# Reshaping an antibody Fv against TusB

The target was the sulfur transfer complex subunit TusB from Pasteurellaceae.

Target sequence: MLYTFSQAVYDKNELNRYFQYMNEDDAVVLWQDGVLLAIKETDLLAESKAPIYVLDTDVQARGLVDLINDNWLISSDDLTELTNEVTPQFAL

Starting Fv, numbered sequentially along each chain: VH: QVQLVQSGAEVKKPGSSVKVSCKVSGGFFRGLAYNWVRQAPGQGLEWMGRIRLSRGKINYAQKFQGRVTITADESTSTAYMELSSLRSEDTAVYYCARNYNQNALAIWGQGTMVTVSS VL: DIQMTQSPSSLSASVGDRVTITCQASQDINNDLNWYQHKPGKAPNLLISDTKRLQTGVPSRFSGSGSGTHFTFTISSLQPEDIATYYCQHSYSGGILTFGQGTKLEIK

Co-folded model of the target and the binder:
């Protein structure tokens, strides 16, 4: 399952529950305002069983390039491939 | 489920090169980092380098800089490691391994035995 | 470069014993330390990530602790199938990795 997070703020209990159910075959995308989670939820994301990806254009648009792990950054073309490879999508 | 399947065992002469393949099945090929790790007989694990296509990043261990070349082919979802100027001490099992967002190598290929003998 | 030093280099213990292996980093690495089990003829197996996070399917007799420069890996009750070489590992930012030299564990 592809979990896509588009918002800067989520309920902490719900967020913890989503990451608890994930496995290595799932993936996480942070995009739009969701890129702020990579700064606000560093401990949770570090513990994720699923790979974490952050859309580079949304990071750049918010001036966050120096604050986000470069290994997590993906391009728009990468995001398109990811959405084709990891299904179904769960938008949050 | 993501799986890493490596090419078969090879026997090489000193001074030659070897190219080991690591085919990825399942998952998102471009977004993961693919590491190469070897173990010579009686020795520990040695990291050789990694590649991540999504950001065009390749890193090599200093010990192997200049002898190792890591590449990938997106059309076949395959990562490659080539080691040149082989010596007998390069006799080892070579592993490909994938890391995700954390620095731990959770998924490993089955290993490729490379024997360098005169 | 950060050096990872494991102690002991080898260890013999009896079934049911508590086994402790240590890993020391040359610099503060916070909690960025992982533990692997490696058996001859098989691929390495990640047991513990981020100092203490047990991987799915890993028995609860395995545990990790520590922070900064000193880390400990423990098997609470040694089983025959735990014969292996154990490695600590740290990754730098940007994906450069370093393994400890390994600890060979044998059953008496």
């Amino acid at each position: 399952m592809l979990y896509t997070f588009s918002q800067a703020v989520y309920d902490k209990n719900e967020l913890n529950r989503y990451f608890q159910y994930m496995n290595e075959d799932d993936a996480v995308v942070l995009w739009q305002d969701g890129v702020l989670l990579a700064i606000k939820e560093t401990d949770l994301l570090a513990e994720s069983k699923a790979p974490i990806y952050v859309l580079d254009t949304d990071v750049q648009a918010r001036g966050l390039v120096d604050l986000i792990n470069d290994n997590w950054l993906i391009s728009s073309d990468d995001l398109t491939e990811l959405t084709n490879e990891v299904t179904p999508q769960f938008a949050l | 489920q993501v799986q890493l399947v490596q090419s078969g065992a090879e026997v090489k002469k000193p001074g030659s090169s070897v190219k080991v393949s690591c085919k990825v099945s399942g998952g998102f090929f471009r977004g993961l980092a693919y590491n190469w790790v070897r173990q010579a007989p009686g020795q520990g694990l040695e990291w050789m380098g990694r590649i991540r296509l999504s950001r065009g990043k390749i890193n090599y261990a200093q010990k192997f800089q200049g002898r190792v070349t890591i590449t990938a082919d997106e059309s076949t979802s395959t990562a490659y490691m080539e080691l040149s100027s082989l010596r007998s001490e390069d006799t080892a099992v070579y592993y490909c391994a994938r890391n995700y967002n954390q620095n731990a190598l959770a998924i490993w290929g089955q290993g490729t035995m490379v024997t360098v003998s005169s | 470069d950060i050096q990872m030093t494991q102690s002991p280099s080898s260890l013999s213990a009896s079934v049911g014993d508590r086994v402790t292996i240590t890993c020391q980093a040359s610099q503060d690495i916070n909690n960025d330390l992982n533990w692997y089990q490696h058996k001859p003829g098989k691929a390495p197996n990640l047991l513990i990530s981020d100092t203490k996070r047990l991987q799915t399917g890993v028995p609860s007799r395995f545990s990790g602790s520590g922070s900064g420069t000193h880390f400990t890996f423990t098997i609470s009750s040694l089983q025959p199938e735990d014969i292996a070489t154990y490695y600590c590992q740290h990754s730098y930012s940007g994906g450069i990795l370093t393994f400890g030299q390994g600890t060979k564990l044998e059953i008496k």

Every structure and every effect on binding described here was predicted by computation, and none was measured.

## Heavy-chain CDR1, CDR2 and their neighbours

The first mutant carried heavy-chain Arg52→Thr, and its predicted grip on the target loosened. In the parent, this CDR2 arginine lay against target Asn71 and hydrogen-bonded to the backbone of target Asn71 and Leu73. Threonine was probably too short to reach those groups, though the mutant could not be placed reliably enough to tell. Arginine stayed.

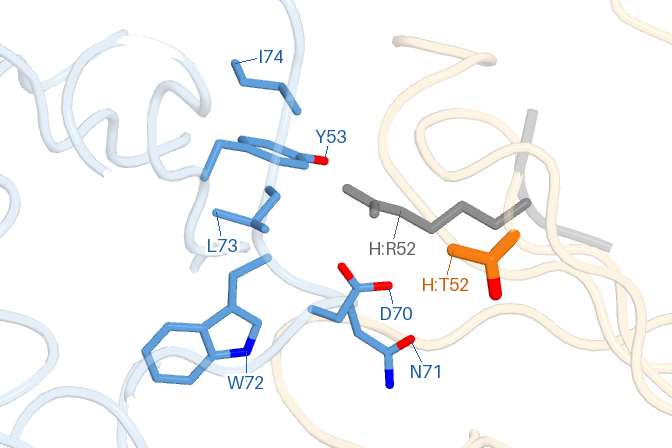
Heavy-chain Arg52→Thr overlaid on the parent's pose, with the old side chain gray, the new one orange, and target residues including Asn71 and Leu73 blue. In every panel, a dashed line is a polar contact in that particular model; the text follows the consensus of the predictions, so the two can differ.

With heavy-chain Phe28→Trp, the modelled interface became much stronger. The CDR1 phenylalanine had rested on target Tyr53, Asp78, Glu81 and Leu82. Tryptophan gave up Glu81, kept the rest and extended to target Ile74 and Glu85, while heavy-chain Arg55 also picked up Ile74. The larger ring presumably covered this partly hydrophobic patch more completely. This mutant became the parent.

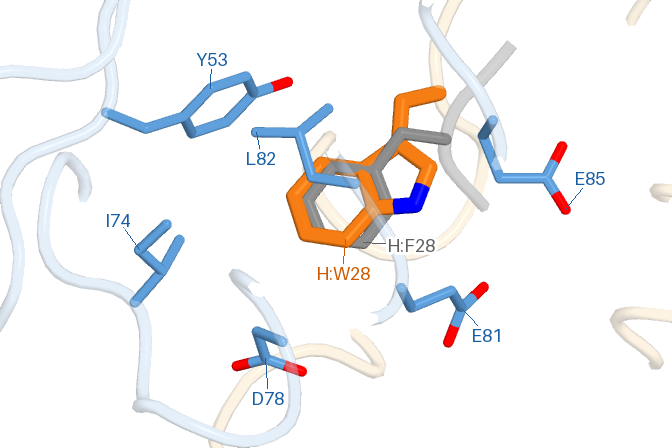
Heavy-chain Phe28→Trp among target Tyr53, Ile74, Asp78, Glu81, Leu82 and Glu85.

With heavy-chain Arg50→Tyr/light-chain Arg53→Asn, the Fv was predicted to bind about as well as the parent. Heavy-chain position 50 lost its hydrogen bond to target Asn71 and only grazed it. In light-chain CDR2, asparagine still leaned on target Glu47 but could not replace the arginine's salt bridges to target Asp43 and Glu47. Either these bonds were worth little, or a new one from the heavy-chain Gly31 backbone to target Tyr53 compensated. Neither mutation was kept.

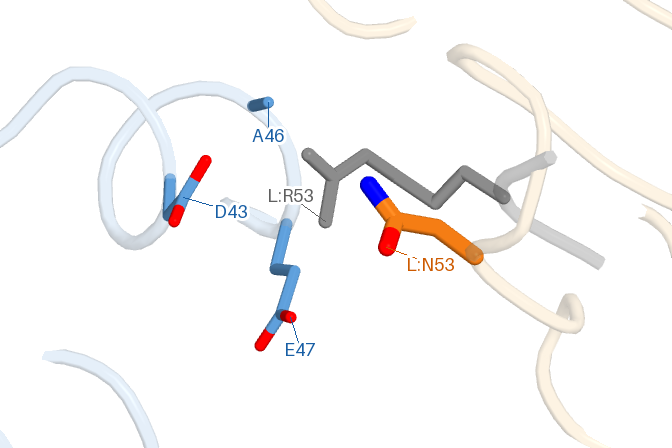
Light-chain Arg53→Asn beside target Asp43, Ala46 and Glu47.

Carrying heavy-chain Trp28→Arg/Asn101→Phe, the Fv formed a far weaker computed interaction than the parent. The pair removed the tryptophan's broad packing along with a CDR3 side-chain hydrogen bond to the backbone of target Ser48. Arginine is a poor substitute for a large aromatic ring, and phenylalanine cannot bond as an amide does, so either could have been responsible. No dependable complex emerged, and both were discarded.

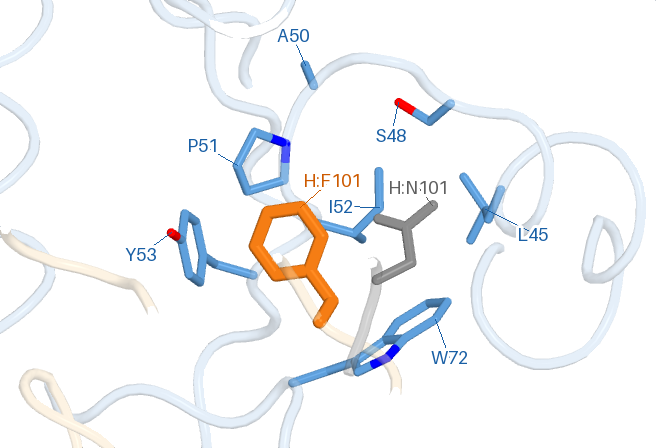
Heavy-chain Asn101→Phe overlaid on the parent's pose, near target Ser48, Pro51, Ile52 and Trp72.

Heavy-chain Arg30→Asn/Leu32→Phe came out as roughly neutral for predicted affinity. At CDR1 position 30, salt bridges to target Asp78 and Glu81 gave way to a hydrogen bond to Glu81, while phenylalanine sat on target Pro51 just as leucine had. The heavy-chain Gly31 backbone gained a bond to target Tyr53, and heavy-chain Asn101 lost its bond to target Ser48. The exchanges apparently balanced, and the parent was retained.

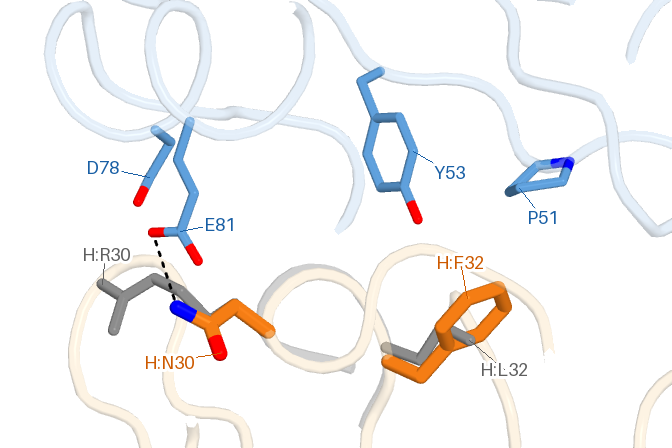
Heavy-chain Arg30→Asn/Leu32→Phe with target Pro51, Tyr53, Asp78 and Glu81.

## The tip of heavy-chain CDR2

Heavy-chain Ser54→Gly gave what was expected to be a far weaker binder than the parent. The serine hydroxyl had hydrogen-bonded to target Asp78, and without it the Fv found no convincing placement. As a lone mutation, this pointed directly at the serine. Loss of the bond was the simplest explanation, although glycine may also have made the loop too flexible. Serine was kept.

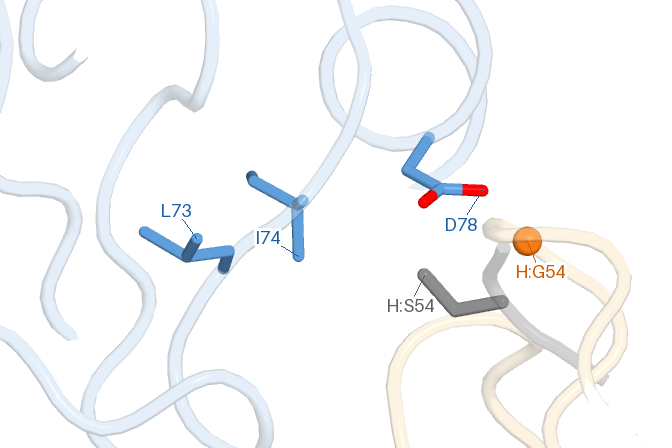
Heavy-chain Ser54→Gly near target Leu73, Ile74 and Asp78.

The next mutant carried heavy-chain Arg55→Tyr/Asn99→Gln, and its predicted grip tightened. The arginine had formed salt bridges with target Asp56 and Asp70. Tyrosine instead hydrogen-bonded to and lay against Asp56, preserved the packing on target Leu73 and Ile74, and added target Ser75. A ring tipped with a hydroxyl seemed a reasonable match for that mixed surface. In CDR3, glutamine just brushed target Asn71, where asparagine had made no lasting contact. The gain could not be assigned to either mutation, and both went into the new parent.

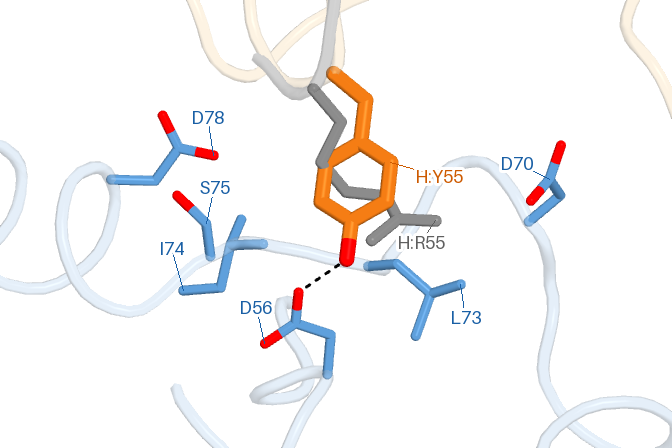
Heavy-chain Arg55→Tyr with target Asp56, Asp70, Leu73, Ile74 and Ser75.

Under heavy-chain Ser54→Leu/light-chain Gly94→Phe, the computed interface became much weaker. Leucine put a nonpolar group against target Asp78 in place of a hydrogen bond. Nearby, heavy-chain Arg50 lost its bond to target Asn71, and heavy-chain Arg52 its bond to the target Leu73 backbone, suggesting that the loop had been nudged out of position. Light-chain position 94 made no consistent contact before or after, though an indirect effect remained possible. The pair was dropped.

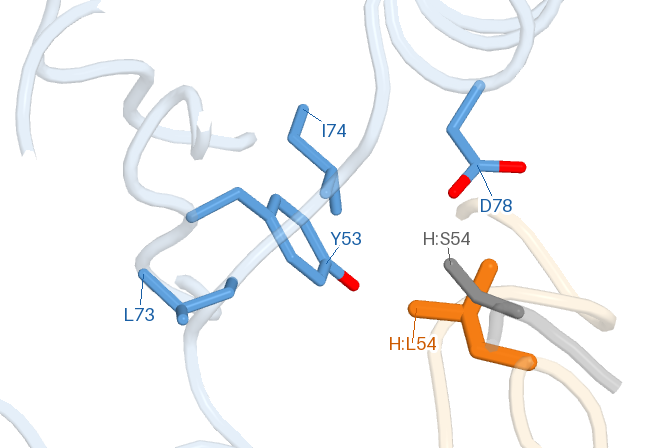
Heavy-chain Ser54→Leu beside target Tyr53, Leu73, Ile74 and Asp78.

With heavy-chain Ser54→Tyr/Tyr55→Ser, the Fv fell far below the parent in predicted binding. Swapping these neighbours removed both the serine that bonded to target Asp78 and the ring that lay along target Leu73, Ile74 and Ser75. The resulting pose was too uncertain to interpret, but the outcome fitted a need for a small hydrogen-bonding side chain at heavy-chain position 54. The parent was unchanged.

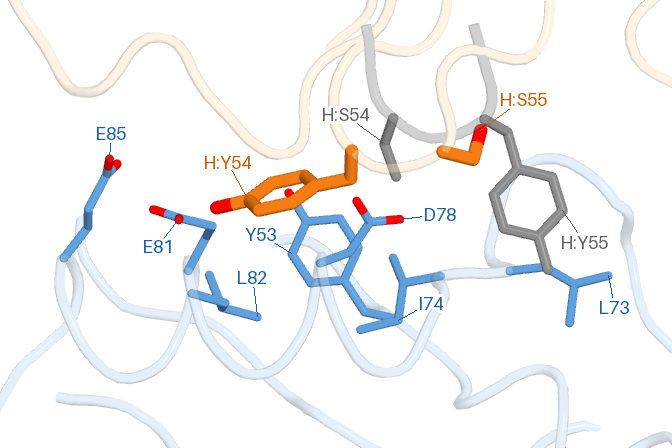
Heavy-chain Ser54→Tyr/Tyr55→Ser with target residues including Tyr53, Leu73, Ile74 and Asp78.

## Light-chain CDR2 and CDR3

Carrying light-chain Asp50→Tyr/Gly94→Leu, the Fv made a weaker modelled interaction than the parent. The CDR2 tyrosine settled on target Ala46, which aspartate had scarcely reached, but light-chain Arg53 lost its own contact there. Heavy-chain Asn101 also lost a hydrogen bond to the target Ala50 backbone, and the new CDR3 leucine found no stable partner. The added bulk may have displaced more than it contributed, and neither mutation went forward.

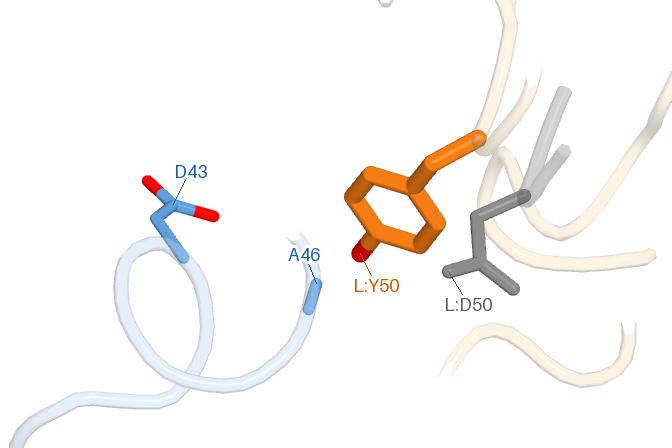
Light-chain Asp50→Tyr near target Asp43 and Ala46.

Light-chain Ser91→Tyr registered as a gain in predicted affinity. The CDR3 serine had not engaged the target steadily, whereas tyrosine hydrogen-bonded to target Asp70 and Asn71. Its ring apparently carried the hydroxyl across a gap that serine could not span. Bonds also appeared between the light-chain Gly94 backbone and target Asp70, and between heavy-chain Tyr100 and the target Lys49 backbone. This mutant became the parent.

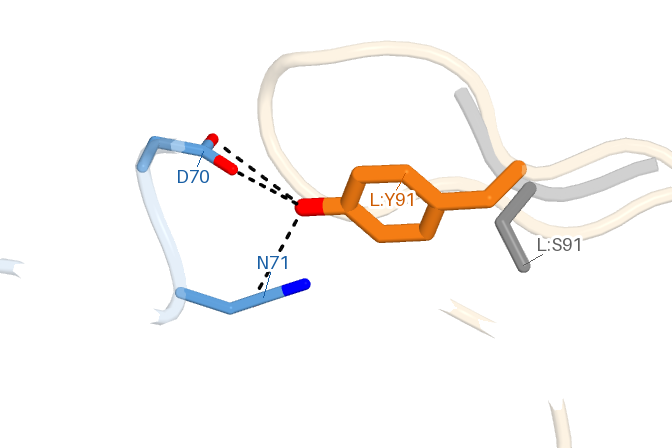
Light-chain Ser91→Tyr with target Asp70 and Asn71.

## Heavy-chain loops around target Asp56 and Tyr53

With heavy-chain Tyr55→Arg, the Fv was expected to bind much like the parent. The restored arginine formed a salt bridge with target Asp56 and lay along target Leu73 and Ile74, though it missed Ser75. Either side chain thus seemed able to pair a polar tip with a packing surface. This hinted that heavy-chain Gln99 had contributed to the earlier joint gain, but the light chain had changed in between, so the comparison was imperfect. Tyrosine stayed.

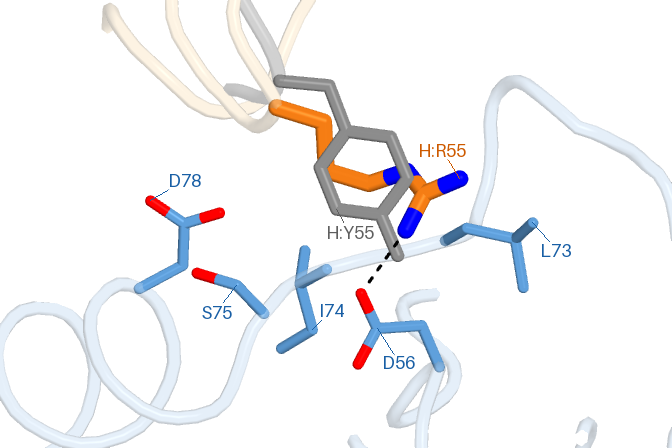
Heavy-chain Tyr55→Arg beside target Asp56, Leu73, Ile74 and Ser75.

The Fv was next altered by heavy-chain Arg30→Phe/Lys57→Ser, and its computed hold weakened. Phenylalanine gave up the salt bridge to target Asp78 and spread over target Tyr53, Asp78, Glu81 and Leu82, largely the patch used by heavy-chain Trp28. That tryptophan left target Tyr53, Ile74 and Asp78 for target Pro51 and the backbone of Asp25 and Asp26. Since asparagine had been tolerated at heavy-chain position 30, competition between the rings was a likelier cause than the lost charge. Heavy-chain position 57 had no persistent contact in either form. Both mutations were set aside.

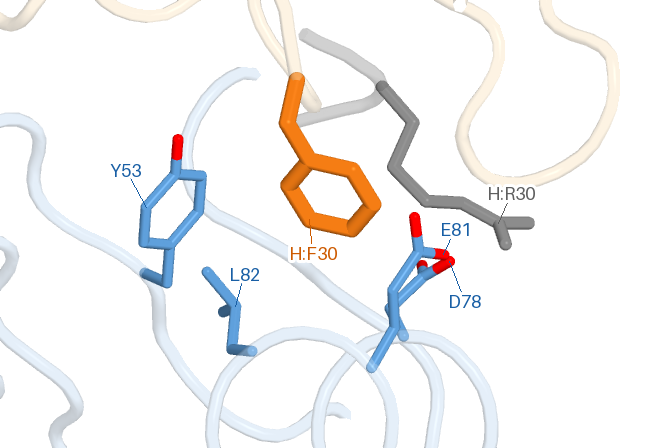
Heavy-chain Arg30→Phe among target Tyr53, Asp78, Glu81 and Leu82.

Under heavy-chain Gly31→Asp/Gln102→Asn, the predicted interface became far weaker. The CDR1 aspartate only skimmed target Pro51 and Tyr53, but it brought negative charge toward an acidic surface and may have restricted the loop. In CDR3, the shorter asparagine still touched target Ala46 without bonding to its backbone. Light-chain Tyr91 lost its bond to target Asn71, while heavy-chain Leu32 and Asn101 gained contacts. These mixed changes did not account for so large a drop. The parent was retained.

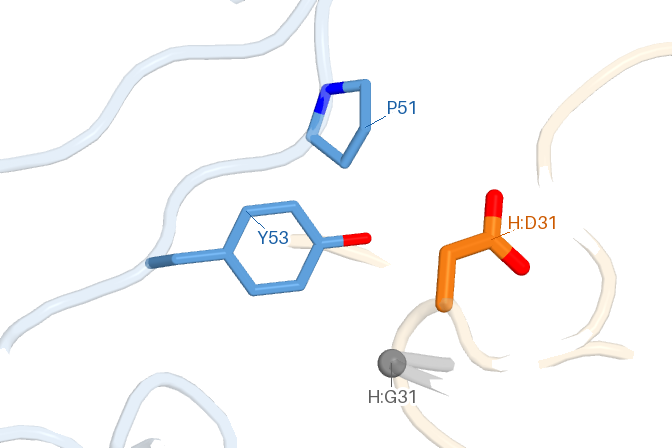
Heavy-chain Gly31→Asp near target Pro51 and Tyr53.

## The CDR3 loops and the light-chain edge

With light-chain Arg53→Pro/Gly94→Ser, the Fv ranked below the parent in predicted binding. Proline lost the salt bridges to target Asp43 and Glu47, and light-chain position 94 lost its backbone bond to target Asp70, which paired with heavy-chain Lys57 instead. Those salt bridges had been removed earlier with no net cost, so backbone strain from proline or the loss of the glycine seemed more plausible causes. Neither mutation was kept.

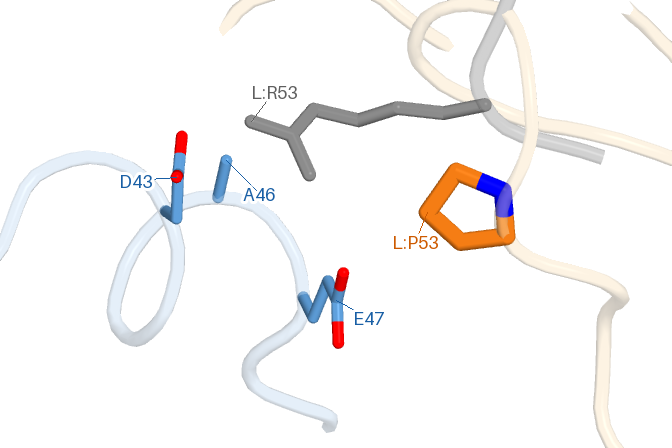
Light-chain Arg53→Pro with target Asp43, Ala46 and Glu47.

Carrying heavy-chain Tyr100→Ala/light-chain Asn30→Gly, the Fv formed a stronger computed interaction than the parent. The CDR3 tyrosine had rested on target Lys49 and bonded to the backbone of target Ser48 and Lys49, and alanine replaced none of this. Heavy-chain Gln102 and light-chain Arg53 also let go of target Ala46, while light-chain position 30, in CDR1, made no regular contact either way. The new contact was heavy-chain Asn101 against target Trp72. Trimming the tyrosine may have let its neighbour seat better, but the contacts alone did not explain the gain. Both mutations were carried forward.

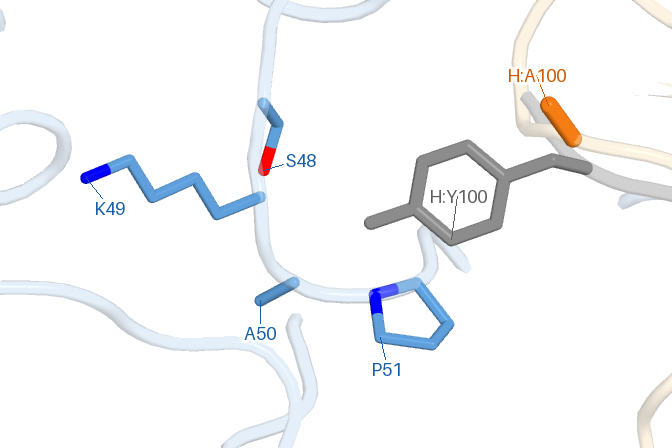
Heavy-chain Tyr100→Ala beside target Ser48, Lys49, Ala50 and Pro51.

Heavy-chain Asn103→Thr showed up as a loss of predicted affinity. This CDR3 asparagine had hydrogen-bonded to target Asn69 and Asn71, whereas threonine hardly reached Asn69. Heavy-chain Arg52 also lost its packing against target Asn71, although heavy-chain Gln102 recovered its bond to target Ala46. The branched threonine probably lacked the reach and geometry of the amide, and asparagine stayed.

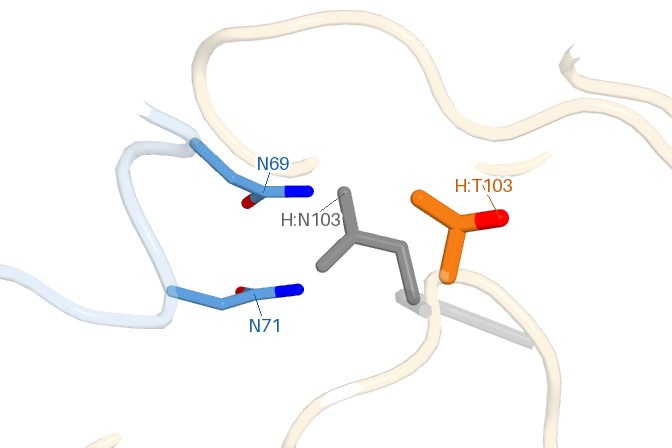
Heavy-chain Asn103→Thr with target Asn69 and Asn71.

## The whole interface

The best design combined heavy-chain Phe28→Trp/Arg55→Tyr/Asn99→Gln/Tyr100→Ala with light-chain Asn30→Gly/Ser91→Tyr. Its interface was modelled with confidence, and it was predicted to bind far better than the starting Fv.

Final sequence: VH: QVQLVQSGAEVKKPGSSVKVSCKVSGGWFRGLAYNWVRQAPGQGLEWMGRIRLSYGKINYAQKFQGRVTITADESTSTAYMELSSLRSEDTAVYYCARQANQNALAIWGQGTMVTVSS VL: DIQMTQSPSSLSASVGDRVTITCQASQDIGNDLNWYQHKPGKAPNLLISDTKRLQTGVPSRFSGSGSGTHFTFTISSLQPEDIATYYCQHYYSGGILTFGQGTKLEIK

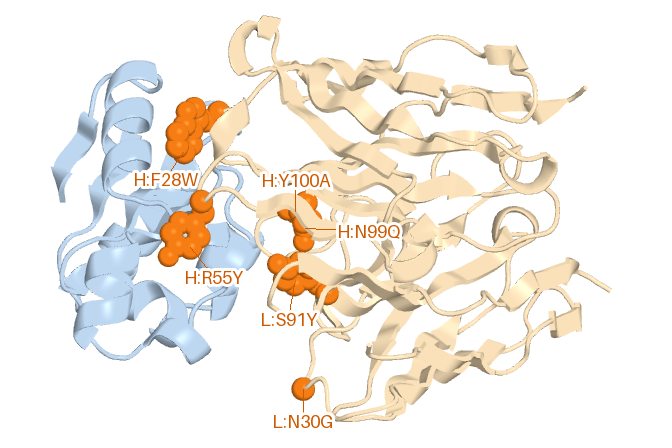
The final complex, with the target pale blue, the Fv pale orange and the side chains that differ from the start shown as orange spheres.

Against TusB, the predictions most clearly favored tryptophan at heavy-chain position 28, covering target Tyr53, Ile74 and Leu82, and tyrosine at light-chain position 91, reaching target Asp70 and Asn71. They also favored keeping the heavy chain's well-placed polar groups: Arg52 on the backbone of target Asn71 and Leu73, the small Ser54 on target Asp78, and Asn103 on target Asn69 and Asn71. Heavy-chain Asn101 bonded extensively to the target backbone between Leu45 and Ile52, although it was never mutated alone.

Salt bridges appeared more negotiable, despite the acidic surface. Heavy-chain position 55 accepted tyrosine or arginine, each long enough to pack on target Leu73 and Ile74 while engaging Asp56. Heavy-chain Arg30 and light-chain Arg53 each gave way to asparagine in paired mutations with little predicted change.

The predictions argued against shortening heavy-chain Arg52, replacing heavy-chain Ser54 or Asn103, and crowding heavy-chain Trp28 with another ring at position 30. With less certainty, because they were seen only in pairs, they also disfavored an acid at heavy-chain position 31, proline at light-chain position 53 and replacements for light-chain Gly94. Bulk seemed to help where it reached a suitable target surface without disturbing the residues already holding the interface.